Designing a minibinder against a barstar family protein

The target is a barstar family protein from Nocardia: MDQNQGLHLDVVASTLQDFSAVEIQRENSGYRAVHVRGQHIATTAELFTEFAAAFQFPWYFGQNWAAFDECMRDLDEWLPPGTQGYALAVWNADTVLVKDKSALEAFVDSLNFIHQELAEPSGLVSTGTGTGVASPTPRGFQVVLHCEPGAHDRLLSRWTHAGARLNPPAAAHL

The starting binder is: SEISVEPIIERLREILPPERAERLAKQLRLIDKRLERNGRDSPEAYRIFRANLDELARTNGLPSIDEMI

Co-folded model of the target and the binder:
């Protein structure tokens, strides 16, 4: 497996009030920003419920990782024309899956998979009533992890241990 | 990996209504695609693959994966 492939996650240690500027910056860059509240995601079941509400998953969502991947992969069907993709903001990401710690690895793996699937869409789409077809538009998938300043080391430790590839610390990144 | 999702899909088509079976088949193929992207010879990727199969069976009230293969 090529270790330079896959999703790189940004980390921002700030108050949530200050973090709103990050979400605005992503929208100004052409992404649809969607947030999930990490304090409401202590278990895998809570993660599925929070994402289903934030991304408006279909009623038949099966509450498992495969169903999660299917719903997240299909998100590109709902994006307005001209939108580059999604920017997922995970608020208080240090609290994510603290009651189901082994699931963080599965979540990170799913985020990587979704990033790849949106970047390399399958199939062809019809552009009208004629015989012409066009390939689906590749879409970006960005992930930004938020935490309060005092939780920064815990966030870095937990998420890197789970296999996440994090961008350099904020002071060096910009 | 020795586990193939296609025999599982065929079993689901035998025991479930067609719309449910095909929705689950799509999800099983995504589980397999995720393993392929992560490397079939990776122990970490295989552990996740197996866990996702087991979870799909459990959350849908199906026989265990071992019973279906």
């Amino acid at each position: 497996m090529d270790q330079n492939q896959g999703l790189h996650l940004d980390v921002v240690a700030s108050t949530l009030q200050d973090f709103s500027a990050v979400e605005i910056q992503r929208e100004n860059s052409g992404y649809r920003a969607v947030h999930v509240r990490g304090q409401h995601i202590a278990t895998t079941a809570e993660l599925f419920t929070e994402f289903a509400a934030a991304f408006q998953f279909p009623w038949y969502f099966g509450q498992n990782w495969a169903a999660f991947d299917e719903c997240m992969r299909d998100l590109d069907e709902w994006l307005p024309p001209g939108t580059q993709g999604y920017a997922l903001a995970v608020w208080n990401a240090d609290t994510v899956l603290v009651k189901d710690k082994s699931a963080l690895e599965a979540f990170v793996d799913s985020l990587n998979f979704i990033h790849q699937e949106l970047a390399e869409p399958s199939g062809l789409v019809s552009t009208g009533t004629g015989t012409g077809v066009a390939s689906p538009t590749p879409r970006g998938f960005q992930v930004v992890l938020h935490c309060e300043p005092g939780a920064h080391d815990r966030l870095l430790s937990r998420w890197t241990h789970a296999g996440a590839r994090l961008n350099p610390p904020a002071a060096a990144h910009l | 990996s020795e586990i193939s999702v296609e025999p599982i899909i065929e079993r689901l088509r035998e025991i479930l209504p067609p719309e449910r079976a095909e929705r689950l088949a799509k999800q099983l193929r995504l589980i397999d695609k995720r393993l392929e992207r992560n490397g079939r010879d990776s122990p970490e990727a295989y552990r996740i693959f197996r866990a996702n199969l087991d979870e799909l069976a459990r959350t849908n009230g199906l026989p265990s994966i071992d019973e279906m293969i």

All structures here are computed, and every verdict on binding rests on a predicted interface rather than a measurement.

1. What happens when the binder takes R23→M/E55→D, in helices 2 and 3 respectively? The variant scores far below the starting design. M23 still rests against target Y60, but D55 only grazes target N64 and W65, giving up E55's hydrogen bond to the W65 backbone. Aspartate may be too short, though the charge lost at position 23 could also matter.

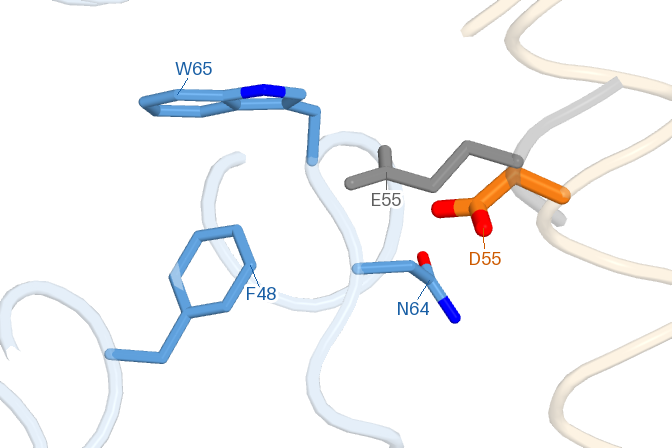
E55→D beside target F48, N64 and W65, with the old side chain gray, the new one orange and target residues blue. Throughout, dashed lines are the polar contacts of just the one model drawn; some don't hold up in repeat predictions, and the text doesn't count them.

2. How does N52→D, in helix 3, fare? It is expected to reduce affinity sharply. Where N52 only brushed target W65, D52 meets target N64 and W65 and hydrogen-bonds to the W65 and A66 backbone. However, the binder shifts: its R23 leaves target Y60, and its K26 loses a salt bridge to target D74. These losses may outweigh the local gain.

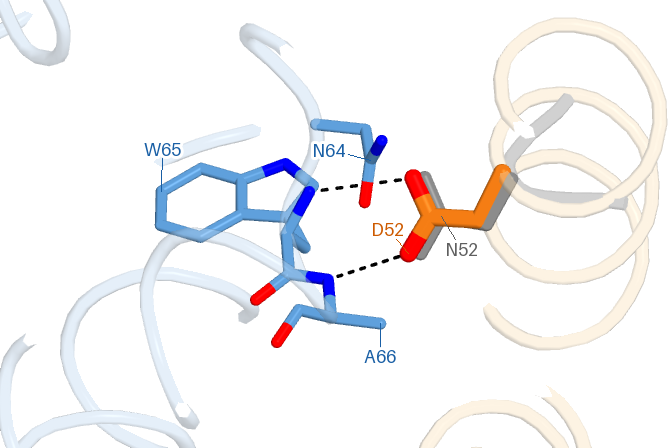
N52→D near target N64, W65 and A66, with the old binder overlaid on the new pose.

3. What about Q27→K/R37→K/N38→S, all in helix 2? This is expected to be a much weaker binder. It cannot be placed reliably on the target. Previously, binder Q27 and N38 hydrogen-bonded to target E70 and D109 respectively, and R37 formed salt bridges with target E117 and E120. Any of the three mutations could be responsible.

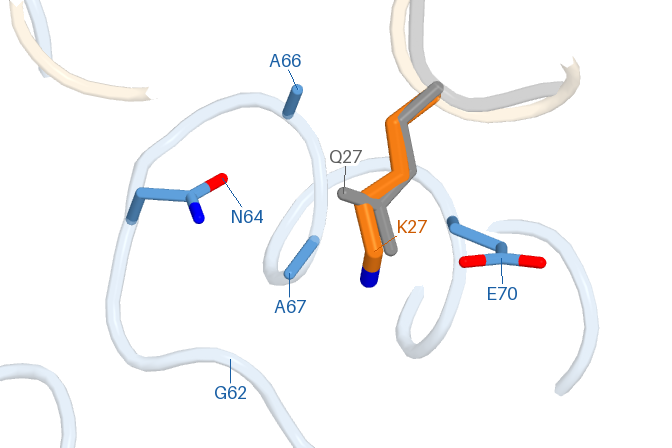
Q27→K overlaid on the earlier pose, near target A66, A67 and E70.

4. Does the target favor R34→Y in helix 2? The modelled interface deteriorates severely, leaving no dependable bound arrangement. Binder R34 paired with target D69 and D109 while lying against target S110 and F113. Tyrosine offers bulk but no positive charge, so it probably cannot satisfy those acids.

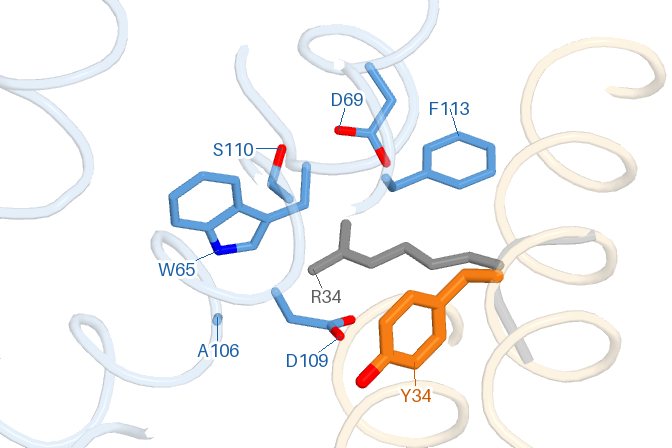
R34→Y overlaid on the earlier pose, near target D69, D109 and F113.

5. What follows from I48→R/N60→T in helix 3? The modelled interface improves, and this variant becomes the running best. I48 simply lay against target D109, whereas R48 forms salt bridges with target E105 and D109 and touches A106. Binder position 60 only skims target N64 either way. Matching the acidic patch is the likelier explanation, although neither mutation is tested alone.

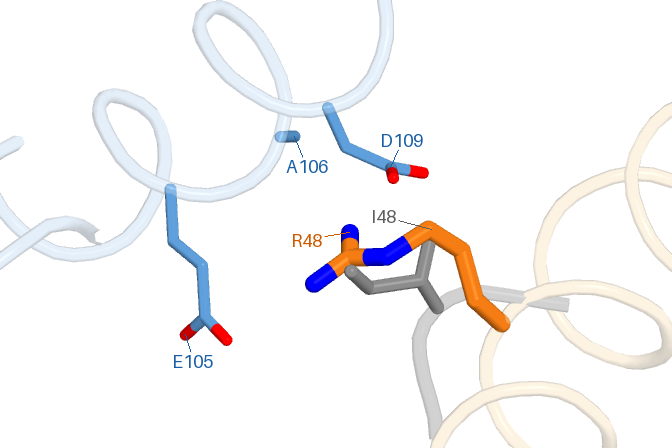
I48→R beside target E105, A106 and D109.

6. How does R34→K/N52→T/L56→F, spanning helices 2 and 3, compare? It scores far below the running best, and its placement becomes uncertain. Binder N52 and L56 had little contact to lose, while R34 bridged target D69 and D109. Lysine may be a poor substitute for arginine's broad charged head, but the other mutations could contribute.

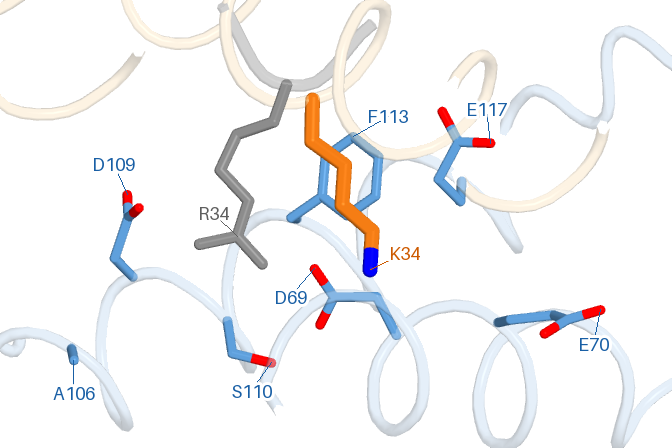
R34→K overlaid on the earlier pose, near target D69, D109 and F113.

7. What does R23→K/N52→D/E55→Q do to the same two helices? It is expected to enhance affinity, and all three mutations carry forward. K23 trades contact with target Y60 for a salt bridge to target E70. D52 settles against target W65, and Q55 keeps the hydrogen bond to that residue's backbone. N52→D fared poorly alone, so context seems to matter: perhaps neutralizing position 55 avoids placing two acids a helical turn apart.

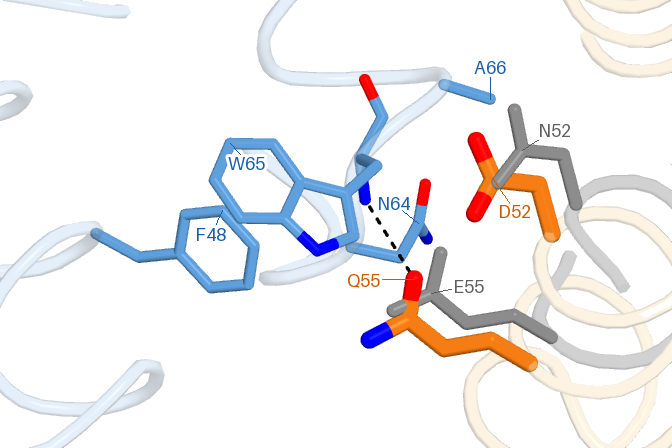
E55→Q and N52→D beside target N64, W65 and A66.

8. Does T59→H, in helix 3, help or hurt? It is expected to hurt considerably. H59 still touches target N64, but its hydrogen bond moves from N64 to the backbone of target Q63, and binder D52 loses its packing against target W65. The smaller threonine seems to fit this target loop better.

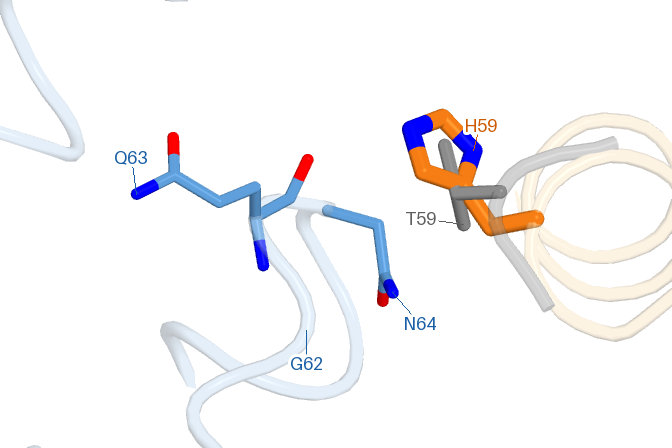
T59→H beside target G62, Q63 and N64.

9. Where does E22→G/Q27→I, in helix 2, land? It scores far below the running best. I27 lies against target A66, A67 and E70 but cannot make glutamine's hydrogen bond to E70. Binder K23 and N38 also lose their polar links to target E70 and D109. Position 22 has no lasting target contact, but glycine could loosen the helix, so the cause remains open.

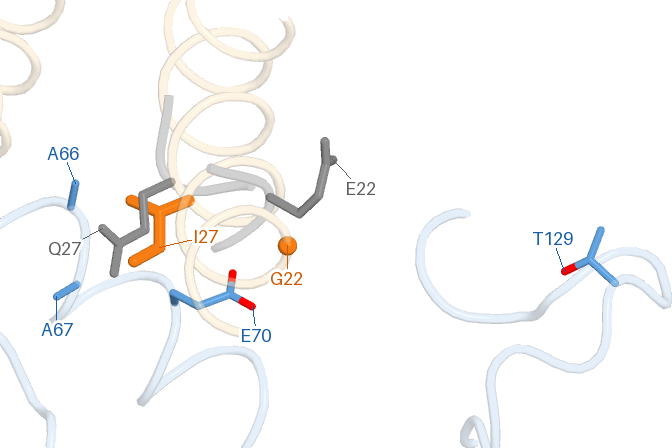
Q27→I and E22→G, with target A66, A67, E70 and T129.

10. What comes of R48→S/Q55→L/L56→V in helix 3? A much weaker binder is expected, and no convincing bound position emerges. R48 had engaged target A106, D109 and S110, and Q55 had bonded to the backbone of target W65. Serine lacks the reach and charge, and leucine the polar tip, so both are plausible causes.

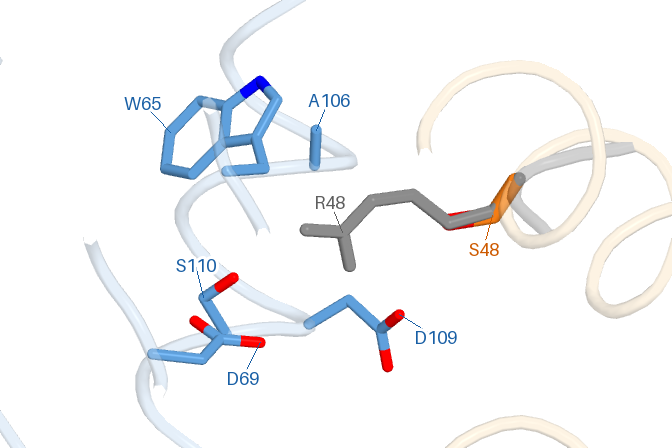
R48→S overlaid on the earlier pose, near target A106, D109 and S110.

11. How does the binder respond to K23→L in helix 2? The mutation is expected to reduce affinity. L23 packs against target Y60, but the salt bridge to target E70 disappears. Hydrophobic contact apparently does not repay the loss of positive charge here.

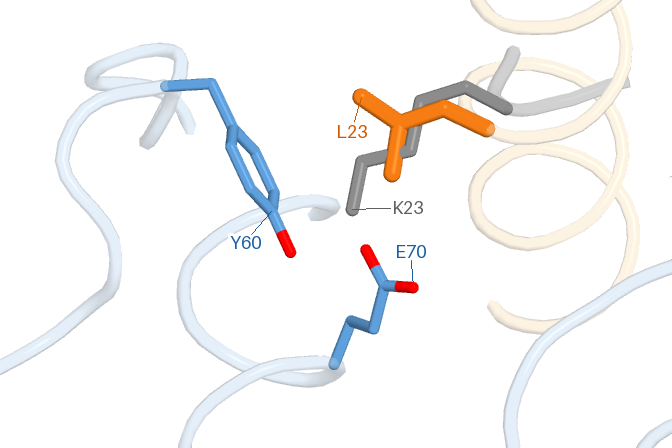
K23→L beside target Y60 and E70.

12. What is the effect of E22→Q/R29→P, also in helix 2? The modelled interface deteriorates greatly. Neither position holds a consistent target contact before or after, yet binder K23 and K26 lose their salt bridges to target E70 and D74 respectively. Proline may distort the helix that presents them, though its effect is not isolated.

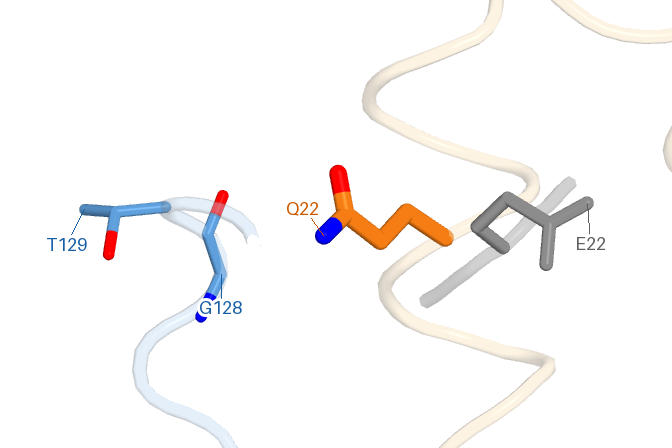
E22→Q with target G128 and T129.

13. And E22→Q/K33→V/L56→I, across helices 2 and 3? Together they are expected to hurt badly. V33 keeps contact with target F113 but loses lysine's salt bridge to target E117. I56 gains contact with target A66, while Q22 remains unengaged. The missing charge pair is a reasonable suspect, without being separable from the other changes.

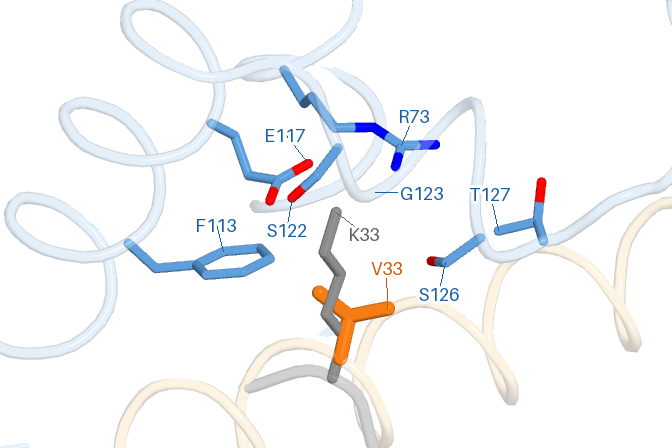
K33→V near target R73, F113 and E117.

14. What does K23→R, in helix 2, bring? This variant is expected to be a stronger binder and becomes the running best. R23 gives up the salt bridge to target E70 and returns to target Y60, while binder Q27 gains packing against target A66 and E70. Leucine produced those contacts too, so arginine's advantage may lie in combining them with a positive charge near an acidic surface.

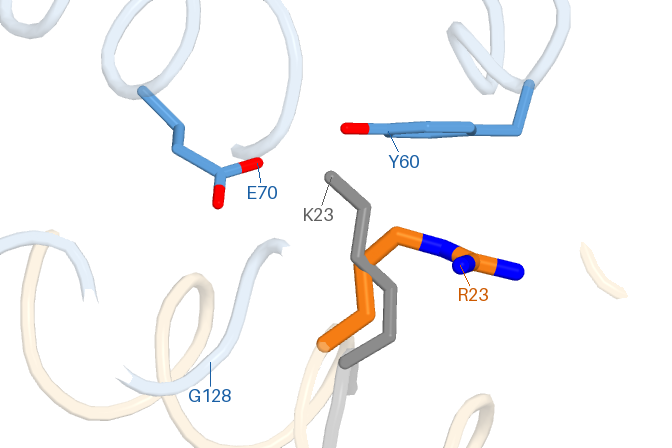
K23→R near target Y60, E70 and G128.

15. How does N38→M, in helix 2, turn out? It is expected to reduce affinity substantially. N38 hydrogen-bonded to target D109, which M38 hardly contacts, and binder R34 also loses its salt bridge to that acid. Asparagine probably supports a polar network that methionine cannot join.

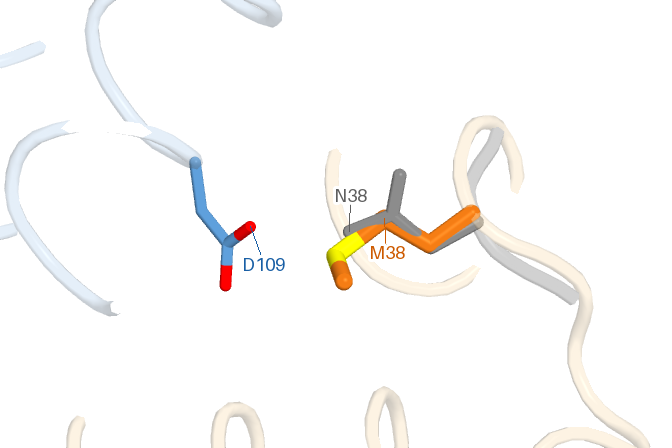
N38→M beside target D109.

The best design overall is variant 14: SEISVEPIIERLREILPPERAERLAKQLRLIDKRLERNGRDSPEAYRRFRADLDQLARTTGLPSIDEMI

It carries I48→R/N52→D/E55→Q/N60→T, with the original R23 restored. It scores far above the starting design, and its interface is predicted with confidence.

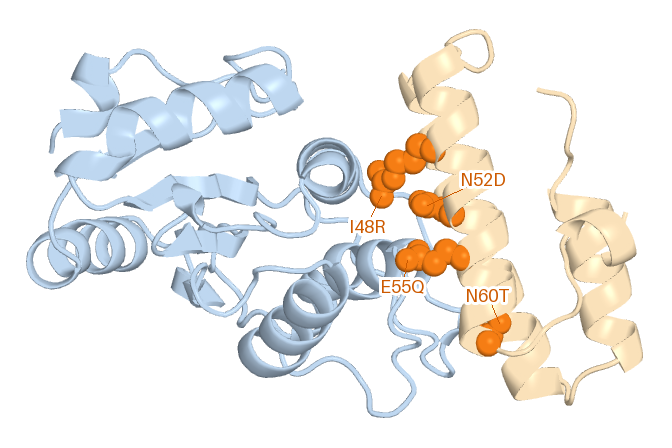
The final complex, with the target pale blue, the binder pale orange and side chains that differ from the start as orange spheres.

For this target, the predictions favor a binder that presents long, positive side chains to the acidic helices. That means arginine at binder position 34 for target D69 and D109, at 48 for target D109, and at 23 against target Y60. Positions 23 and 34 have the most direct support, from single mutations. Binder K26, K33 and R37 extend the pattern to target E70, D74, E117 and E120. Among these charges, binder L30 and I31, never varied, supply hydrophobic contact with target F113 and A66 respectively.

The predictions also favor neutral hydrogen-bonding side chains of suitable length: binder Q27 for target E70, N38 for target D109, Q55 for the backbone of target W65, and T59 for target N64. Binder D52, against target W65, is favored only alongside other changes that include Q55. The modelled results argue against replacing these charged or polar contacts with hydrophobic ones and, less directly, against shortening side chain 55 or putting glycine or proline into helix 2.